Target, a thioredoxin from unclassified Coraliomargarita: MKNIHHIQSASELDTIIQHSTQPVVVDYWAPWCGPCKALNPILESAADELGDEAIIAKVNIDEHPQLARKNDVGSIPTLFYFNKGRIRHRSTGITDRSGIVTRVRSYATASEPQAV

Starting binder, a 69-residue minibinder: MDELQKAIMELMKKHGLSYEFLFKFHMLYMDNKEKIKTKEDLKKVVEKAQKEDGSKDEEMLEALKKVLQ

Computed backbone of the complex, before any changes:
């Protein structure tokens, strides 16, 4: 089962980022963006491989331009990688499935907060 | 997206402008949405942005100016 959410509000996105127990990948995109459309099947494939290991949240910047602005999105597509409410990485442009999967899995296991 | 914004983005596509220019135009338009009621209002927004900006948006703004003629 894919875990892809099409974001309807900033509060929905914040809830997903702050309260999910697995990594969250946030995709900022637009329907008029060719590279974004090329990224979509790659993201779907990564989501299929990851299953419940990650949540994919898609933010359409036509519908949510203020959310993109608030997060300093300067180009699209842009992917943000979160784990336990913390940003771990952001990247712009197209990437492949293995890159997404490897990053998600790396951030899911790295820096376990045993030391404080 | 309102009708004016949609029409301009279609013209930018017809002129072969890249998605990067479309993204930059989208953000410019949304930042100034309350000031823009007509094509003439948009022309003024572009001219103001050209005077204020330093840098990479100049190419998009110049291309947009040509589309607006």
């Amino acid at each position: 089962m894919k875990n892809i959410h099409h974001i309807q509000s900033a509060s929905e996105l914040d809830t997903i980022i702050q309260h999910s127990t697995q990594p969250v990948v946030v995709d900022y995109w637009a329907p008029w963006c060719g590279p974004c459309k090329a990224l979509n099947p790659i993201l779907e494939s990564a989501a299929d491989e990851l299953g419940d290991e990650a949540i994919i949240a898609k933010v359409n910047i036509d519908e949510h331009p203020q959310l993109a602005r608030k997060n300093d999105v300067g180009s699209i597509p842009t992917l943000f990688y979160f784990n336990k409410g913390r940003i771990r990485h952001r990247s712009t442009g197209i990437t492949d499935r293995s890159g997404i999967v490897t990053r998600v899995r790396s951030y899911a296991t790295a820096s376990e907060p045993q030391a404080v | 997206m309102d009708e004016l914004q949609k029409a301009i983005m279609e013209l930018m596509k017809k002129h072969g402008l890249s998605y990067e220019f479309l993204f930059k135009f989208h953000m410019l338009y949304m930042d100034n949405k309350e000031k823009i009621k007509t094509k003439e209002d948009l022309k003024k927004v572009v001219e103001k942005a050209q005077k204020e900006d330093g840098s990479k948006d100049e190419e998009m703004l110049e291309a947009l100016k040509k589309v607006l003629q």

The site on the target comprises loop residues Trp32, Cys33, Ile61, Asp62 and Val73 to Ile76, and helical residues Pro35, Pro65, Gln66, Ala68 and Arg69. The starting binder meets it mainly through helix 2. All structures and outcomes here are computed predictions, and none comes from an assay. Each trial mutates the parent, the best binder so far.

## Trial 1

Leucine goes in place of Met27, which lies in helix 2 against the target's Arg69. The variant shows poorer predicted binding and is dropped. It has no reliable pose, so its contacts cannot explain the loss.

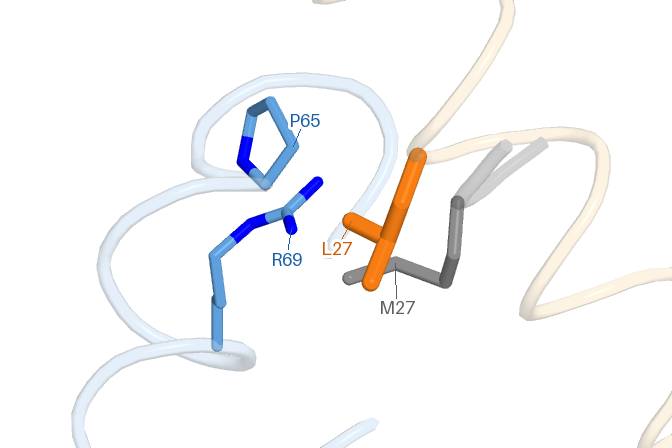
Leucine in place of Met27 near Pro65 and Arg69, with the old side chain gray, the new one orange and target residues blue. Each close-up shows one of several predicted models, with close polar atoms joined by dashes; the text goes by what most predictions agree on, which may be fewer bonds.

## Trial 2

Helix 2 takes histidine in place of Tyr19, alanine in place of Leu22, leucine in place of Phe23 and phenylalanine in place of His26. On the target, Tyr19 touches Cys33 and Pro35, and the other three touch Trp32. Phe23 also covers Ile61 and Gly74 to Ile76, while His26 meets Asp62 and hydrogen-bonds to the Ile61 backbone.

According to the prediction, the binder holds the target less well, and the parent stays. No dependable pose emerges. Lost hydrophobic bulk may matter, but no single mutation can be blamed.

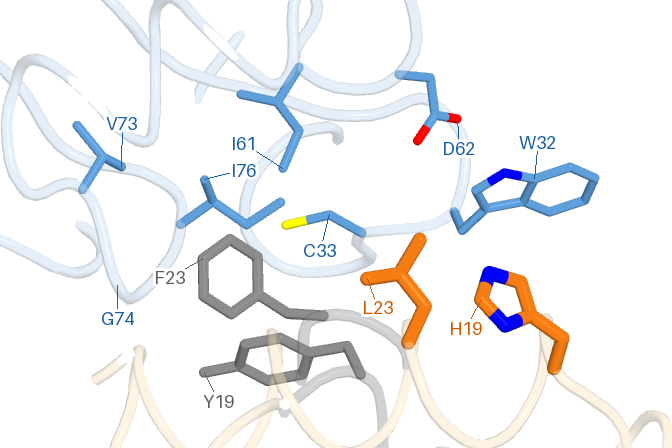
Leucine in place of Phe23 and histidine in place of Tyr19, with target Trp32, Cys33, Ile61 and Ile76.

## Trial 3

The same stretch receives phenylalanine in place of Tyr19, glutamine in place of Phe23, valine in place of His26 and glutamate in place of Met27. The old residues span the target from Cys33 and Trp32 to Arg69. The variant is computed to be worse than the parent and is discarded. Its placement is uncertain, though polar glutamine plausibly suits the hydrophobic patch under Phe23 poorly.

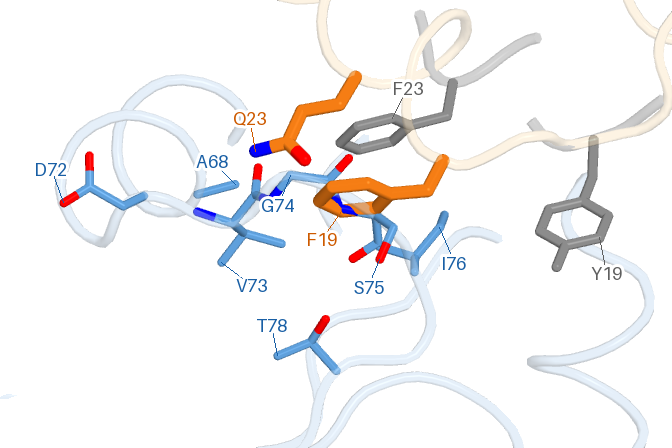
Glutamine in place of Phe23 and phenylalanine in place of Tyr19, laid onto the parent's pose near target Val73 to Ile76.

## Trial 4

This trial puts arginine in place of Gln5, valine in place of His26, glutamate in place of Lys56 and tyrosine in place of Asp57. Of these, only His26 has steady target contacts, with Trp32, Ile61 and Asp62. In silico, affinity improves greatly, and the variant becomes the parent.

Arg5, in helix 1, forms a salt bridge and a backbone hydrogen bond with the target's Asp62. Val26 rests on the target's Trp32 and Pro65, while positions 56 and 57 in helix 4 still make no steady contact. The binder's Lys6 also pairs with target Glu63, and its Lys13 and Tyr19 reach Trp32. Charge pairing and hydrophobic fit may both contribute.

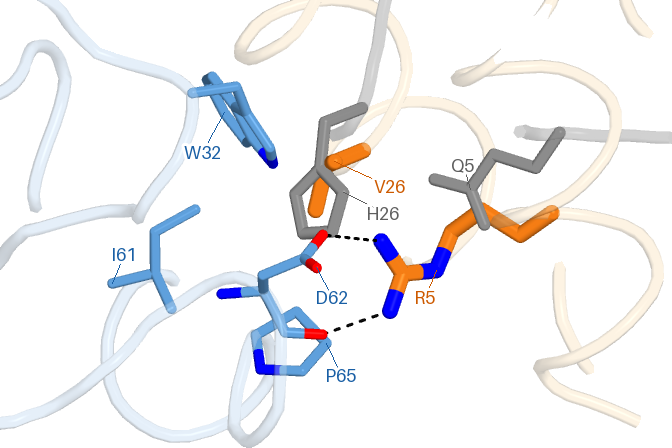
Valine in place of His26 and arginine in place of Gln5, with target Trp32, Ile61, Asp62 and Pro65.

## Trial 5

Alanine goes in place of Tyr19, which lies over the target's Trp32, Cys33 and Pro35. The modelled complex is less stable, so tyrosine stays. Alanine keeps the first two contacts but misses Pro35, suggesting that the ring's reach is useful.

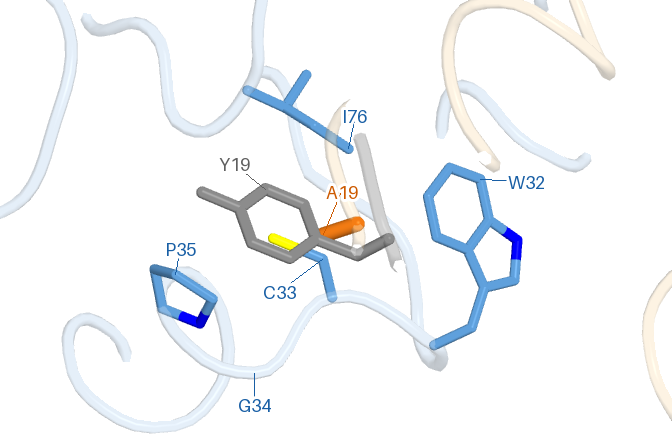
Alanine in place of Tyr19, with target Trp32, Cys33 and Pro35.

## Trial 6

Helix 2 takes arginine in place of Lys33, a binder residue with no steady target contact. In silico, this should raise affinity, and it is carried forward. Arginine makes no lasting contact either, leaving the gain unexplained.

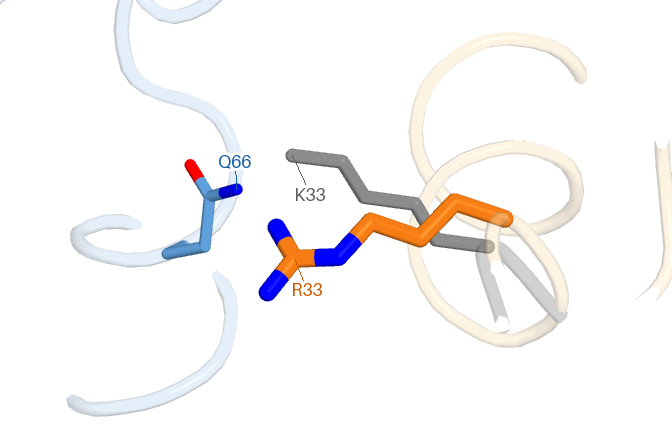
Arginine in place of the binder's Lys33, with target Gln66.

## Trial 7

Isoleucine goes in place of Phe23, whose ring touches the target's Trp32, Ile61 and Val73 to Ile76. The variant shows far poorer predicted binding and is rejected. With no trustworthy pose, the cause is unclear, but hydrophobicity alone appears insufficient here.

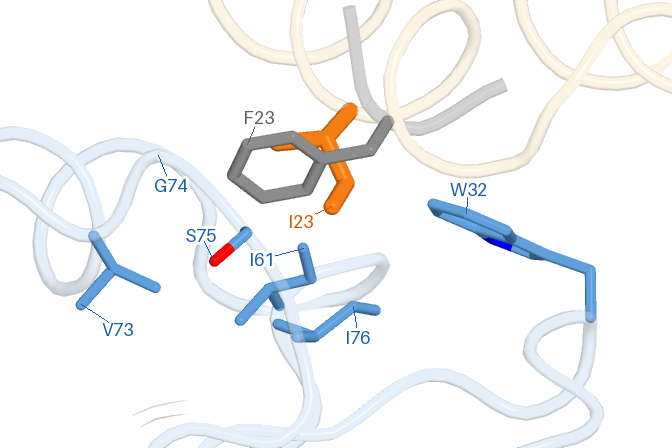
Isoleucine in place of Phe23, with target Trp32, Ile61 and Val73 to Ile76.

## Trial 8

The mutation is aspartate in place of Tyr19, which still covers the target's Trp32, Cys33 and Pro35. According to the prediction, the binder holds the target much less well, and the parent stands.

Aspartate keeps Cys33 and hydrogen-bonds to the target's Gly34 backbone, while the binder's Lys13 gains a hydrogen bond to the Trp32 backbone. However, Asp19 misses Trp32 and Pro35, and binder positions 26, 27 and 30 lose Pro65, Ala68 and Gln66 respectively. A short, charged side chain probably cannot replace the ring's nonpolar packing.

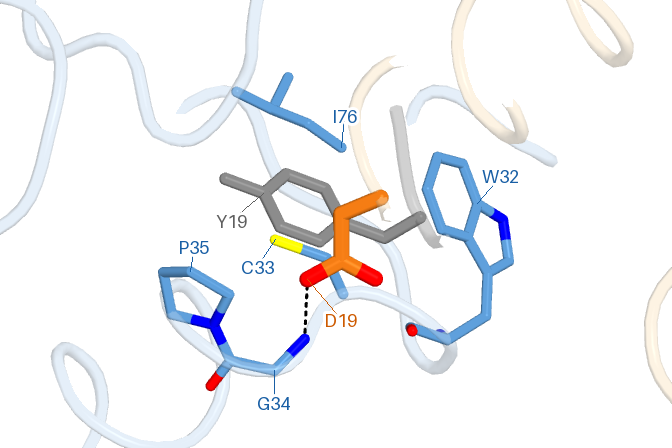
Aspartate in place of Tyr19, with target Trp32 to Pro35.

## Trial 9

Histidine returns in place of Val26, which sits against the target's Trp32 and Pro65. The variant is computed to be far worse than the parent, so valine remains. Histidine touches Ile61 and Pro65, but neither it nor the binder's Lys13 contacts Trp32. This isolated reversal suggests that valine contributes to the gain in trial 4, probably because a compact nonpolar group fits beside the tryptophan.

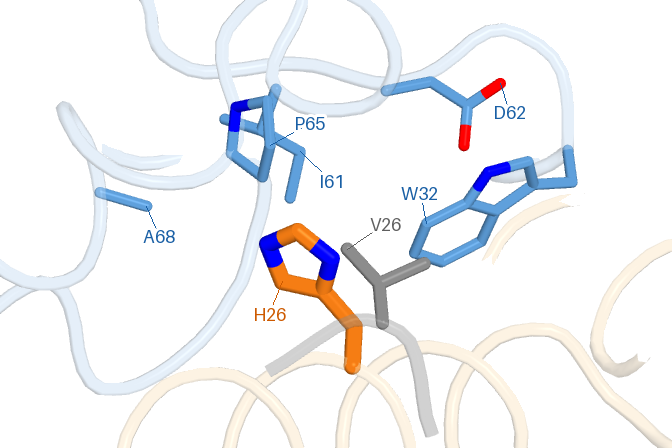
Histidine in place of Val26, with target Trp32, Ile61 and Pro65.

## Trial 10

The mutations are proline in place of Glu3, leucine in place of Met27, histidine in place of Met30 and arginine in place of Lys44. Met27 touches the target's Ala68 and Arg69, and Met30 its Pro65, Gln66 and Arg69. Glu3 (helix 1) and Lys44 (helix 3) have no steady partners.

In silico, affinity improves over the parent, and all four are kept. Leu27 retains only Arg69, His30 matches methionine's contacts, and the other two remain off the interface. These contacts do not reveal the source of the gain.

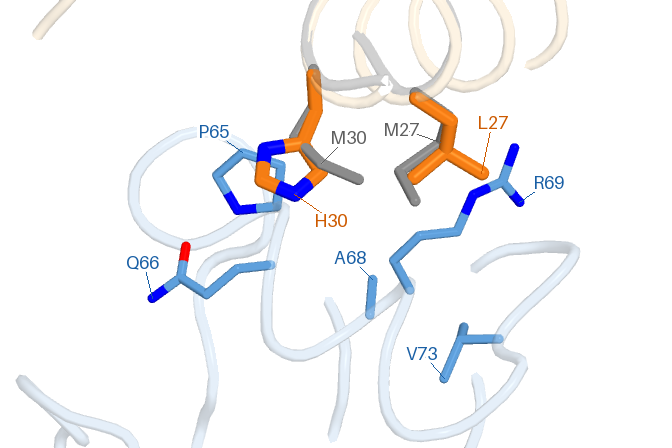
Histidine in place of Met30 and leucine in place of Met27, with target Pro65, Gln66, Ala68 and Arg69.

## Trial 11

Phenylalanine goes in place of Leu28, a helix 2 residue without steady target contact. The modelled complex is more stable, making this the new parent. Phe28 also stays clear of the target, so any benefit is presumably indirect.

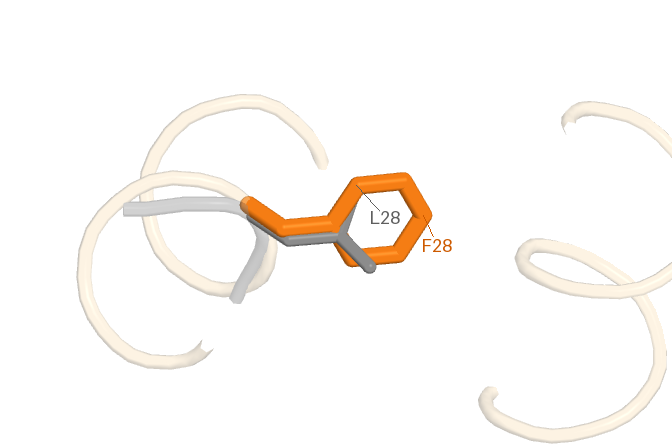
Phenylalanine in place of Leu28, with no target residue close enough to draw.

## Trial 12

Methionine returns in place of Leu27, which leans on the target's Arg69. In silico, this should leave affinity about the same, and leucine stays. Methionine adds the target's Pro65 and Ala68, while the binder's Tyr19 loses its contact with Ile76. Given trial 1, the preference here seems to depend on the surrounding sequence.

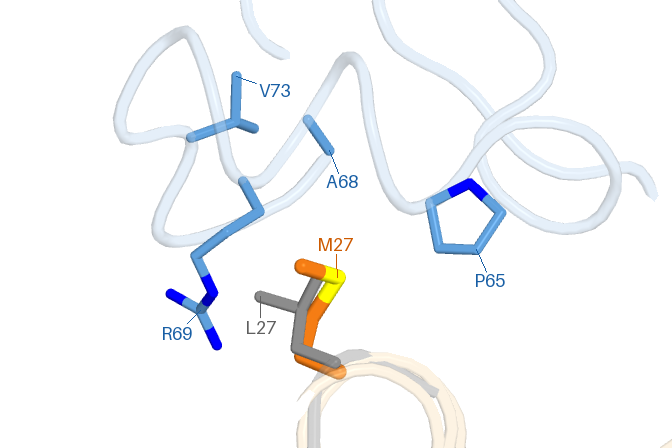
Methionine in place of Leu27, with target Pro65, Ala68 and Arg69.

## Trial 13

Valine goes in place of Phe23, which spans the target's Trp32, Ile61 and Val73 to Ile76. The variant shows essentially unchanged predicted binding, and the parent is retained. Valine keeps only Trp32, Ile61 and Ile76, which may be the contacts that matter most. They do not explain why isoleucine fares so badly in an earlier parent.

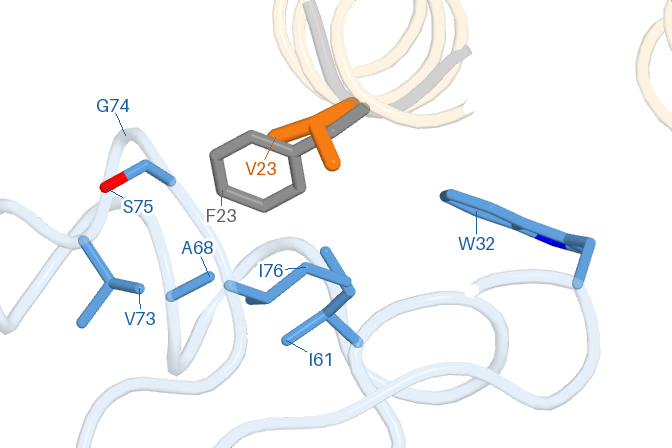
Valine in place of Phe23, with target Trp32, Ile61 and Ile76.

## Trial 14

Helix 2 takes isoleucine in place of Leu22, leucine in place of Val26, isoleucine in place of Phe28 and glutamate in place of Asp31. On the target, Leu22 touches Trp32, Val26 touches Trp32 and Pro65, and Asp31 forms a salt bridge with Arg69. Phe28 has no steady partner.

According to the prediction, the binder's hold is much weaker, and the set is dropped. No reliable pose is found. Crowding beside Trp32 is one possibility, but the four effects cannot be separated.

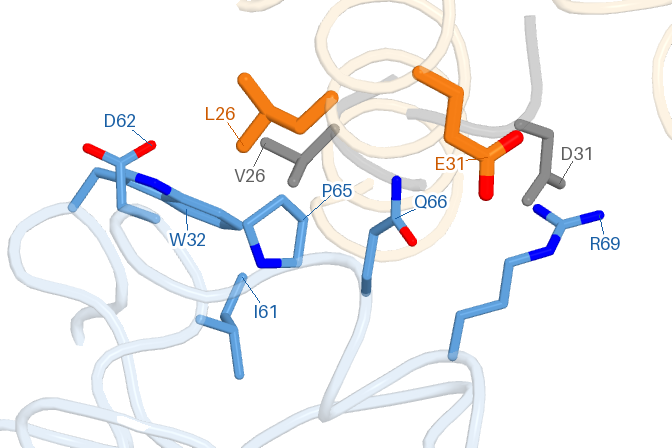
Leucine in place of Val26 and glutamate in place of Asp31, with target Trp32, Pro65 and Arg69.

## Trial 15

Glutamine goes in place of Asp31, the salt-bridge partner of the target's Arg69. The variant is computed to be about equivalent to the parent, which stays. Glutamine only grazes Arg69, so the bridge probably adds little, as is common for charge pairs exposed to water.

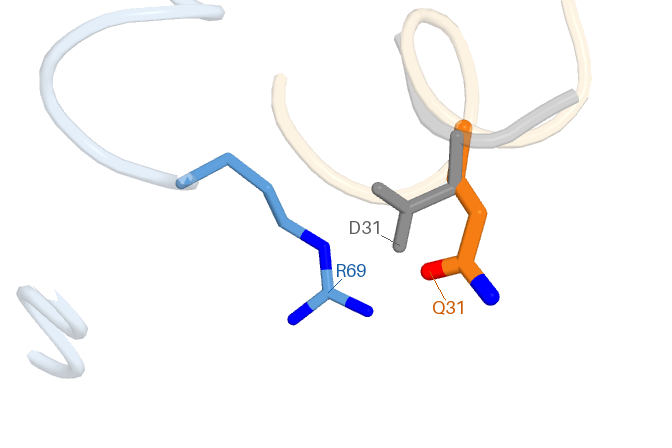
Glutamine in place of Asp31, with target Arg69.

## Trial 16

This trial puts phenylalanine in place of Met1, isoleucine in place of Leu22, valine in place of Leu27 and methionine in place of His30. The N-terminal Met1 touches the target's Asp62, Leu22 its Trp32, Leu27 its Arg69, and His30 its Pro65 and Gln66.

In silico, affinity falls far below the parent's, and the variant is rejected. Its pose is uncertain. Isoleucine and valine branch near the backbone and may strain helix 2, though neither mutation is tested alone.

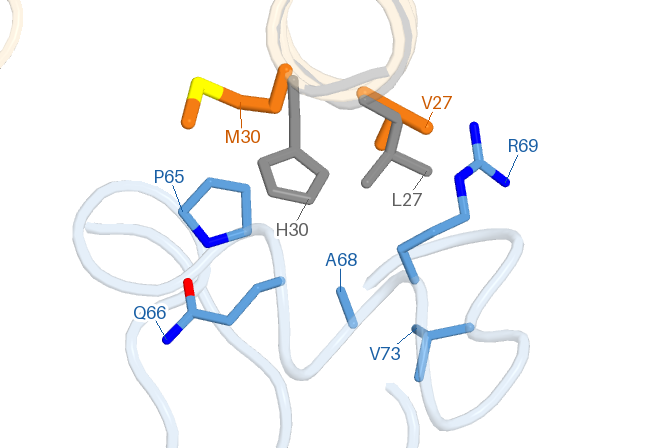
Methionine in place of His30 and valine in place of Leu27, laid onto the parent's pose near target Pro65, Gln66 and Arg69.

## The resulting design

The best design is the trial 11 variant, which also carries the mutations from trials 4, 6 and 10. It is predicted to bind far better than the starting binder, with a confidently modelled interface.

Final sequence: MDPLRKAIMELMKKHGLSYEFLFKFVLFYHDNREKIKTKEDLKRVVEKAQKEDGSEYEEMLEALKKVLQ

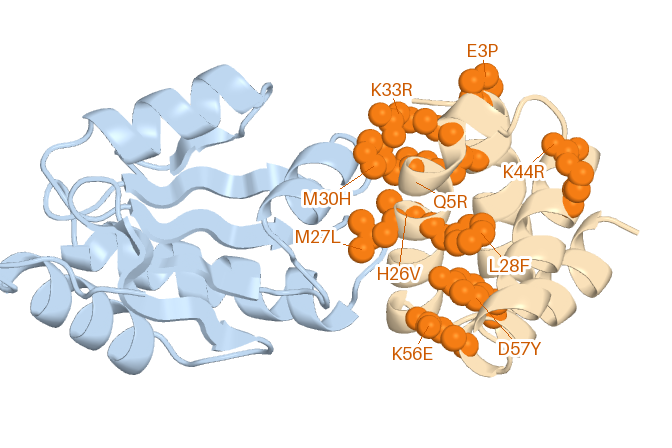
The final complex, with the target pale blue, the binder pale orange and side chains that differ from the start as orange spheres.

## What the target wants

The predictions favor nonpolar packing around the target's Trp32, supplied by the binder's Met9, Lys13, Tyr19, Leu22, Phe23 and Val26. Position 19 does best with a ring that reaches the target's Pro35, and position 26 with compact valine. Position 23 suits phenylalanine against the target's Ile61 and Ile76, though valine matches it in the final background.

Around this core, the favored design pairs Arg5 with the target's Asp62 and rests His30 on Pro65 and Gln66, although neither is tested alone. Near the target's Arg69, position 27 accepts leucine or methionine in the final design, and position 31 accepts aspartate or glutamine. The binder's Arg33 and Phe28 are favored without steady target contact.

The predictions argue against alanine or aspartate at 19, isoleucine at 23 and histidine at 26. Isoleucine at 22 also warrants caution, since it appears in two combinations with much weaker predicted binding.